Q: The target is a viral HNH endonuclease, with the sequence MYISKKMKCISVNHGRSGMFKPGEIYMAQKLKSSTGSFYVRNSKGHLMFLNGGEGTKVMAHAMVIAEFEEVKDGDK

The starting antibody Fv, numbered sequentially along its heavy (H:) and light (L:) chains, is VH: EVQLVESGPALVKPTQTLTLTCSFSGFSLSTSGMDASWIRQPPGKALEWLALIYYSDGSYYITYSSSLKTRLTISKDTSKSQVVLTMTNMDPVDTATYYCARTYQFDEKRNFMFYLWGRGTLVTVSS VL: QPVLTQPPSASGTPGQRVTISCSGSSSIIGKSPVSWYQQVPGTAPKLLIYGPNFYSSGVPDRFSGSKSATSASLAISGLQSEDEADYYCAATDSSLGDPGVFGGGTKLTVL

This is the structural model for those sequences.
């Protein structure tokens, strides 16, 4: 069983366009039974870990590729 | 981000037991698990998976290489942020670079990825 | 014991597209995501791609993977000198419970 959450992209590293777009909402997912990181599907359909900022950043080593904030479902 | 460093003896004599330690450093375990594998590579040869320890549904699970399982023990020391591999009855053919790698359970079919590797430690088995 | 078979070598010139194959039984490749690892000589392996669509952060767009029932391929377009490395495929043998069955590796030379 997987758990999912919505993540709004708030910024991208300059020159990393095409993976994530600021303002867009992306779905993050992981196995419920796991303590591992969520992964997010980028605009190219590729899965990448939210491996930085306590689950708010996609990182390549020390470089931030994109930053996200969680979208709460209770806003309606 | 989490980093892994392997440590252990560089030289082991035939028949001795090898003990290797994988030390985790970085953010707390609550943001990334200590699920890990050991993989080895003899000089100039291919990668060979040895052992895996992972957390699922409140319990730890262990899997060993089917061909080497009688010689291997993997354990985890959460208080030291370490994963330990023991391999008994070492032989010159066991000479290899030994890697630990962070392991992620991708699905409920127990498909795993080895997504972050330590730099490895060379173990030479020679009399 | 070549559960997963890779060509021992491959080559190309800068700018070319090369592919590296990984062959195995349908009971292994057909039932498992296939992953690809890059190992620059003297360094640790790095995960490039897992399954059909998981890509490690920092992997260039020119790397891609594909799979059929008995074969998987790593494709590298726009070949560059830094792509010179050993490449390993891996899969799960669910019948033995071995989550890391590796191919023999392919040495890629950039001419």
């Amino acid at each position: 069983m997987y758990i999912s959450k919505k993540m709004k992209c708030i910024s991208v590293n300059h020159g990393r366009s095409g993976m994530f777009k600021p303002g867009e909402i992306y779905m993050a997912q992981k196995l419920k039974s796991s303590t591992g990181s969520f992964y997010v599907r980028n605009s190219k359909g590729h899965l990448m870990f939210l491996n930085g900022g306590e689950g708010t950043k996609v990182m390549a080593h020390a470089m931030v590729i994109a930053e996200f904030e969680e979208v709460k479902d209770g806003d309606k | 981000e989490v980093q892994l460093v392997e440590s252990g003896p560089a030289l082991v004599k035939p028949t001795q037991t090898l003990t290797l330690t994988c030390s985790f450093s970085g953010f707390s375990l609550s943001t990334s698990g200590m699920d890990a594998s050991w993989i080895r590579q003899p000089p100039g040869k291919a990668l060979e998976w040895l052992a895996l320890i992972y957390y699922s549904d409140g319990s730890y699970y262990i899997t060993y290489s089917s061909s080497l399982k009688t010689r291997l023990t993997i354990s985890k020391d959460t208080s030291k942020s370490q994963v330990v591999l023991t391999m008994t009855n070492m032989d010159p053919v066991d000479t290899a670079t030994y890697y630990c790698a962070r392991t992620y359970q991708f699905d409920e079919k127990r498909n795993f990825m080895f997504y972050l590797w330590g730099r490895g430690t060379l173990v030479t088995v020679s009399s | 014991q070549p559960v997963l078979t890779q060509p021992p070598s491959a080559s190309g010139t800068p700018g070319q597209r090369v592919t590296i194959s990984c062959s195995g039984s349908s009971s292994i490749i057909g039932k498992s995501p296939v992953s690809w690892y890059q190992q620059v000589p003297g360094t640790a392996p790095k995960l490039l791609i897992y399954g059909p669509n998981f890509y490690s952060s920092g992997v260039p767009d020119r790397f891609s993977g594909s799979k059929s029932a008995t074969s998987a391929s790593l494709a590298i377009s726009g070949l560059q000198s830094e792509d010179e490395a050993d490449y390993y495929c891996a899969a799960t043998d669910s019948s033995l419970g071995d989550p890391g069955v590796f191919g023999g590796g392919t040495k890629l030379t950039v001419l």

A: Every structure and binding outcome here comes from computation rather than experiment.

Q: Is L:N53E a gain-of-affinity substitution?

A: Yes, predicted affinity improves. L:Asn53, in CDR-L2, rests against the target's Leu47 and shares a backbone hydrogen bond with it. Glutamate keeps both and adds a salt bridge to the target's Arg41. That charge pairing probably explains the gain, even though H:Tyr104 loses contact with the target's Tyr39. The substitution is carried forward.

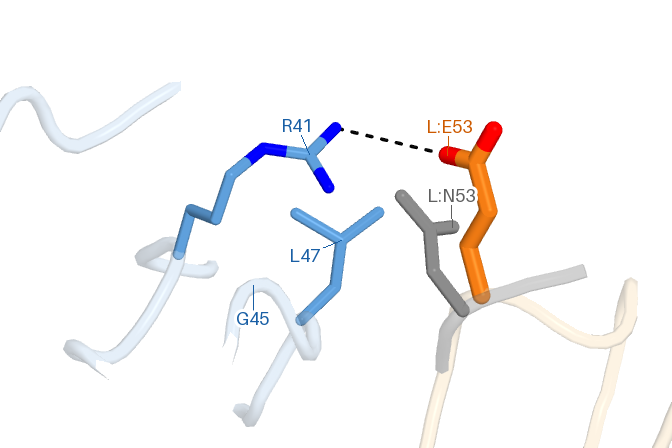
L:N53E beside the target's Arg41, Gly45 and Leu47, with the old side chain gray, the new one orange and target residues blue. Dashes in these pictures mark polar contacts in a single prediction; the text counts only contacts that most of the models share.

Q: Is H:D35S + H:Y55F a gain or a loss for binding, in your view?

A: Seemingly neither; the prediction is a wash. H:Asp35 in CDR-H1 only grazes the target's Thr35, and serine makes no lasting contact. In CDR-H2, phenylalanine sits against Thr35 as H:Tyr55 does, suggesting the hydroxyl adds little. Neither substitution is kept.

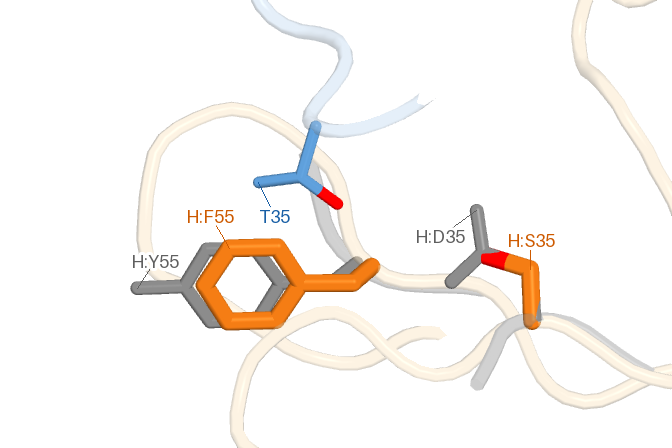
H:D35S and H:Y55F near the target's Thr35.

Q: How does H:G33R + L:Y55Q bind compared with the best design so far?

A: It is predicted to bind far more weakly, and is dropped. H:Gly33 in CDR-H1 brushes the target's Thr35, while L:Tyr55 in CDR-L2 lies against the target's His46 and bonds to Leu47 through the backbone. The variant has no reliable modelled arrangement. A bulky arginine or the missing ring could each be responsible.

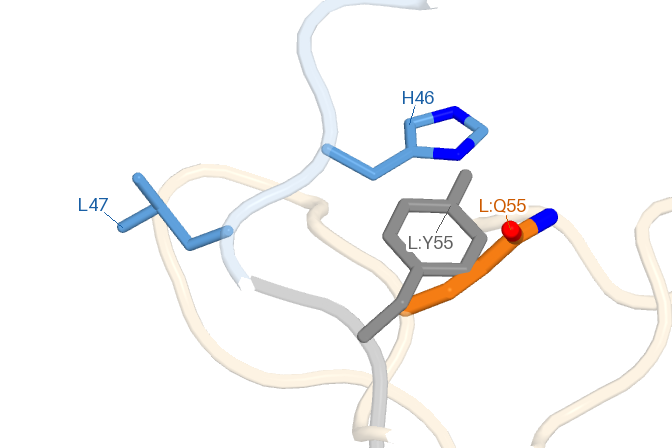
L:Y55Q beside the target's His46 and Leu47.

Q: Would H:Q105F + L:F54V be a gain or a loss for binding?

A: A large predicted loss, so it is discarded. H:Gln105 in CDR-H3 touches the target's Leu31, and L:Phe54 in CDR-L2 covers its hydrophobic Leu47, Met48 and Phe49. Valine may be too short for that stretch, or phenylalanine too bulky beside Leu31, but the variant's placement is too uncertain to tell.

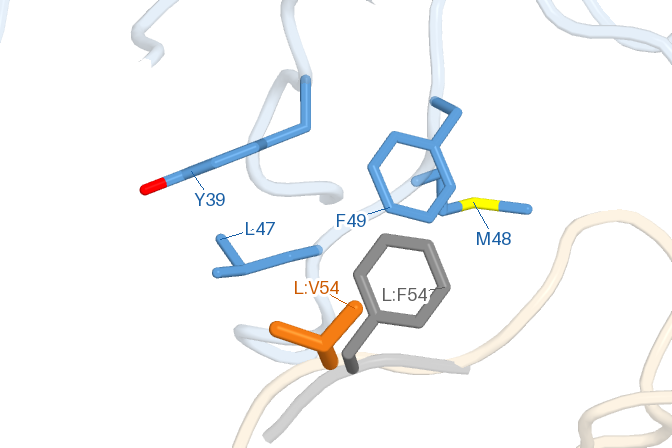
L:F54V beside the target's Tyr39, Leu47, Met48 and Phe49.

Q: Does H:Q105K + L:Y55S raise affinity?

A: No, it sharply reduces predicted affinity and is not kept. Lysine brings a charge to the position facing the target's nonpolar Leu31, and serine removes the ring that meets its His46. No dependable complex emerges, though losing L:Tyr55 is now common to two failed designs.

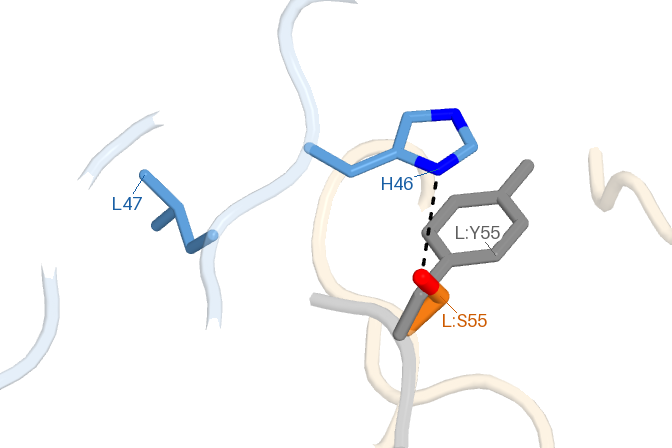
L:Y55S beside the target's His46 and Leu47.

Q: Do you see H:Y104N + L:Y55N as a gain or a loss?

A: Seemingly a large loss, by the prediction. H:Tyr104 in CDR-H3 nestles against the target's Gly36, Ser37 and Phe49 and hydrogen-bonds to the Ser37 backbone. Asparagine is much shorter and probably replaces neither this ring nor the one on the target's His46. Without a trustworthy structure the effects cannot be separated, and both tyrosines stay.

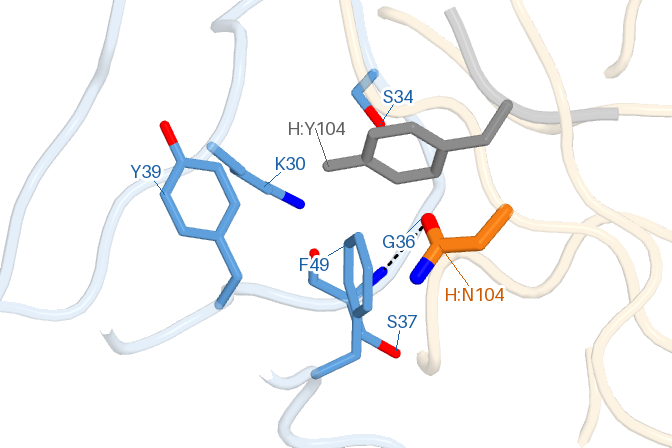
H:Y104N among the target's Lys30, Ser34, Gly36, Ser37, Tyr39 and Phe49.

Q: Describe how H:Y60D + H:Q105L binds compared with the best design so far.

A: It is predicted to bind more tightly, and both substitutions are carried forward. H:Leu105 keeps glutamine's contact with the target's Leu31, which suits a nonpolar partner, and adds packing and a backbone hydrogen bond with its Ser34. H:Asp35 gains a hydrogen bond to the target's Thr35, while H:Phe106 loses one to its Tyr2. Position H:60 in CDR-H2 makes no stable contact before or after, so leucine is the likelier contributor, though it is not tested alone.

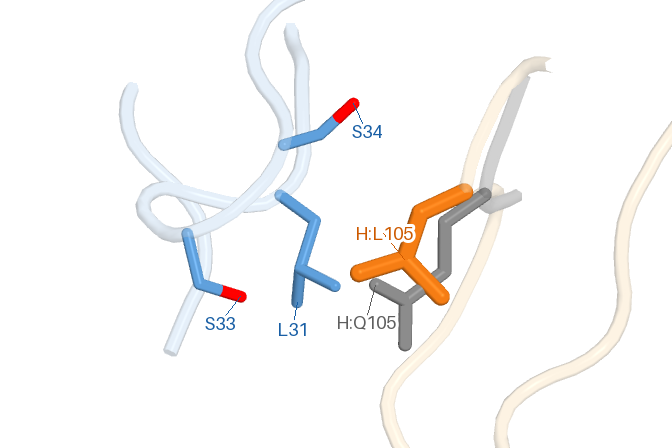
H:Q105L beside the target's Leu31, Ser33 and Ser34.

Q: Would L:F54L + L:D98I be a gain or a loss?

A: A predicted gain, and both are kept. L:Leu54 still meets the target's Leu47 and Phe49, but loses phenylalanine's contact with Met48. Position L:98 in CDR-L3 has no persistent contact as either residue, and elsewhere H:Glu108 settles against the target's Tyr2. These contacts do not clearly explain the improvement, but they suggest L:54 need not be aromatic.

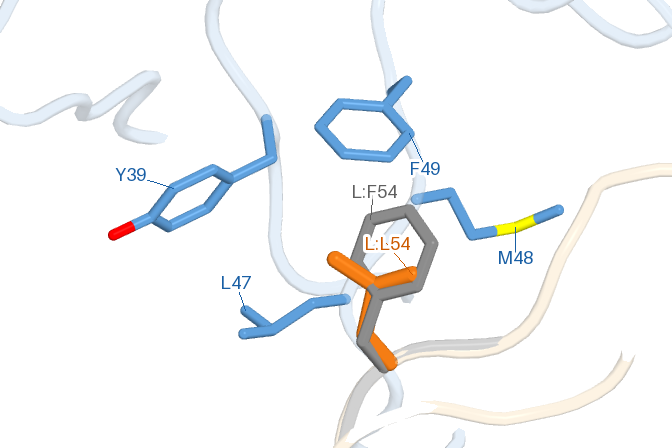
L:F54L beside the target's Tyr39, Leu47, Met48 and Phe49.

Q: Is H:F106W + L:S57A a gain-of-affinity pair?

A: Yes, computed affinity improves, and both are retained. In CDR-H3, H:Phe106 by now touches only the target's Tyr39, whereas the larger tryptophan also reaches Leu47. In CDR-L2, alanine gives up serine's hydrogen bond to the target's Met59 backbone but stays against Ala60. H:Glu108 loses its Tyr2 contact. Broader hydrophobic packing may outweigh these losses, though neither substitution can take the credit alone.

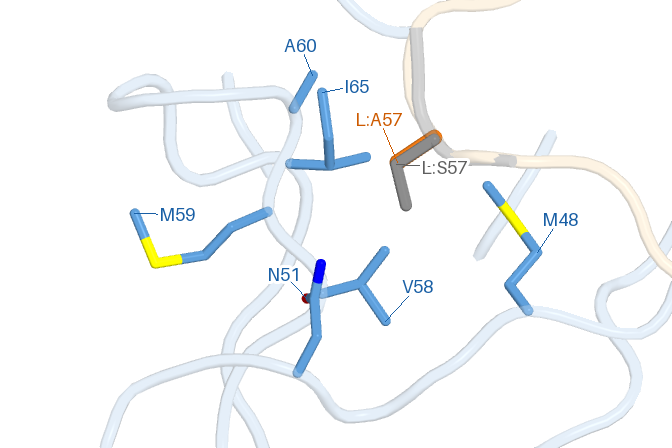
L:S57A among the target's Met48, Asn51, Val58, Met59, Ala60 and Ile65.

Q: In your view, is H:M113Y a gain or a loss?

A: Seemingly a loss, and a large one in the prediction. H:Met113 in CDR-H3 leans on the target's Phe49, which H:Tyr104, H:Tyr115 and L:Leu54 also touch. The tyrosine variant yields no credible complex. A flexible methionine may fit this crowded spot where a rigid ring cannot, so methionine stays.

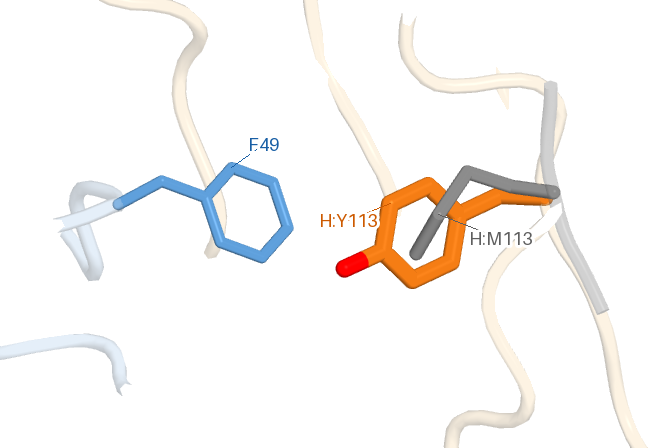
H:M113Y beside the target's Phe49.

Q: How does L:Y55T bind relative to the best design so far?

A: Its predicted binding is far weaker, so it is set aside. Threonine preserves the backbone hydrogen bond with the target's Leu47 but loses the packing on His46, and a new contact between H:Ser32 and the target's Thr35 does not compensate. This lone substitution suggests that the tyrosine side chain itself matters, consistent with the glutamine, serine and asparagine designs.

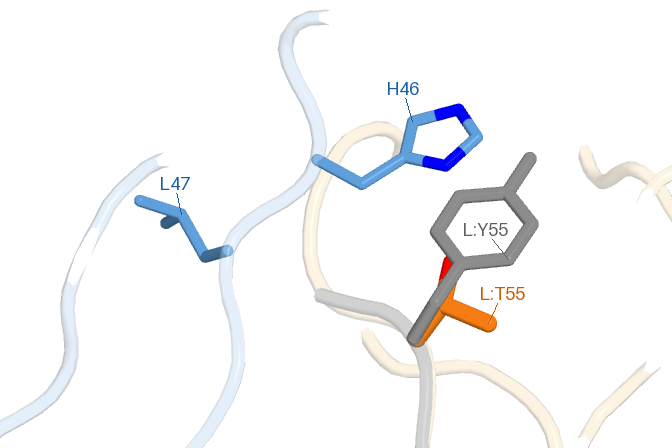
L:Y55T beside the target's His46 and Leu47.

Q: Would H:D35E + H:Y55H be a gain or a loss?

A: Neither one; predicted binding is about the same. Glutamate hydrogen-bonds to the target's Thr35 as aspartate does, and histidine takes over tyrosine's packing there. This loop residue seems to accept similar chemistry in different shapes. The best design so far stands.

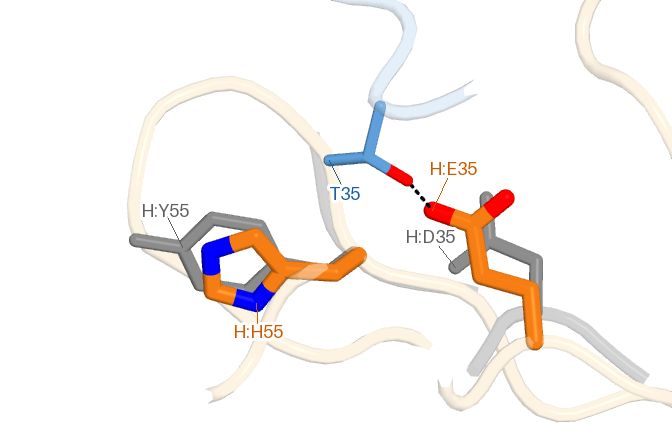
H:D35E and H:Y55H near the target's Thr35.

Q: Does H:D35F + H:Y104N improve affinity?

A: No, it greatly reduces predicted affinity and is dropped. H:Phe35 trades the hydrogen bond to the target's Thr35 for packing. H:Asn104 only skims the target's Gly36 and Phe49 and loses Ser37 altogether. H:Trp106 picks up Phe49 and H:Tyr115 bonds to the target's Asn51, but these apparently cannot make up for what is lost.

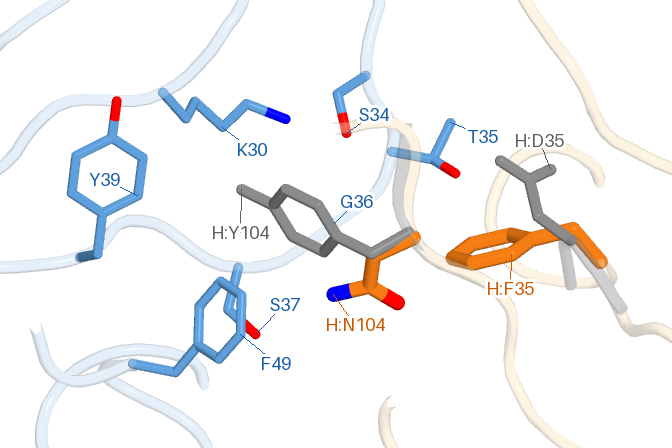
H:D35F and H:Y104N among the target's Lys30, Ser34, Thr35, Gly36, Ser37, Tyr39 and Phe49.

Q: Do you judge H:Y104F a gain or a loss?

A: Seemingly a large loss, as computed. Phenylalanine keeps the ring and lacks only the hydroxyl that bonds to the target's Ser37 backbone, yet the variant cannot be placed with confidence. That bond probably anchors the loop, which would also fit the shorter asparagine faring badly. H:Tyr104 stays.

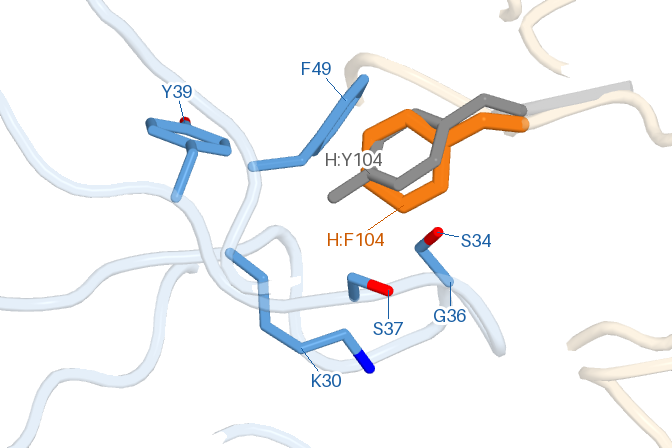
H:Y104F laid onto the earlier design's pose, among the target's Lys30, Ser34, Gly36, Ser37, Tyr39 and Phe49.

Q: Describe how H:D35F + H:Y55D binds compared with the best design so far.

A: It is predicted to bind more weakly and is not kept. Phenylalanine again packs against the target's Thr35 without a hydrogen bond, while H:Asp55 hardly reaches it. Either change could matter, though the designs that hold their ground all have a ring at H:55. The decline is milder than with H:D35F + H:Y104N, which points to H:Y104N as the source of that design's heavier loss.

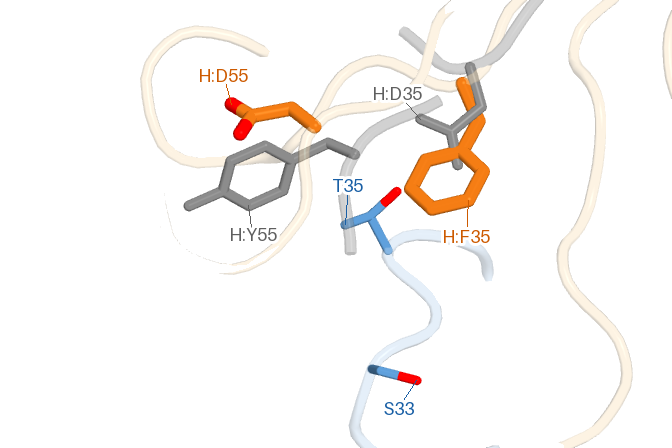
H:D35F and H:Y55D near the target's Ser33 and Thr35.

Q: Which design is best overall?

A: The one combining H:Y60D + H:Q105L + H:F106W + L:N53E + L:F54L + L:S57A + L:D98I. It is predicted to bind far better than the start, with a confidently modelled interface in which L:Leu54 also reaches the target's Met48.

Its sequence is VH: EVQLVESGPALVKPTQTLTLTCSFSGFSLSTSGMDASWIRQPPGKALEWLALIYYSDGSDYITYSSSLKTRLTISKDTSKSQVVLTMTNMDPVDTATYYCARTYLWDEKRNFMFYLWGRGTLVTVSS VL: QPVLTQPPSASGTPGQRVTISCSGSSSIIGKSPVSWYQQVPGTAPKLLIYGPELYSAGVPDRFSGSKSATSASLAISGLQSEDEADYYCAATDSSLGIPGVFGGGTKLTVL

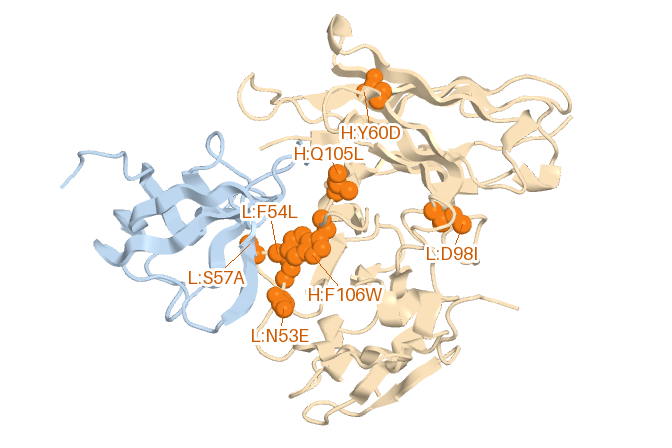
The whole final complex, with the target pale blue, the binder pale orange and side chains that differ from the start as orange spheres.

Q: What does this target want from a binder?

A: The predictions favor CDR-H3 and CDR-L2 closing around the target's strand from His46 to Phe49 and its neighboring loop. They most clearly favor tyrosine at H:104, with its hydroxyl on the Ser37 backbone, tyrosine at L:55 against His46, and flexible methionine at H:113 against Phe49. An acid at L:53 pairs with the target's Arg41, and the framework's L:Asp61 keeps a salt bridge to its Lys44 from start to finish.

With less certainty, since they arrive in pairs, the predictions favor nonpolar side chains on the target's hydrophobic surface: leucine at H:105 by Leu31, tryptophan at H:106 across Tyr39 and Leu47, leucine at L:54 along Leu47 to Phe49, and alanine at L:57 by Ala60. The target's Thr35 is more forgiving, accepting a polar residue at H:35 and several rings at H:55.

They argue against small polar replacements for H:Tyr104 or L:Tyr55, removing the H:Tyr104 hydroxyl, putting tyrosine at H:113, and combining phenylalanine at H:35 with aspartate at H:55.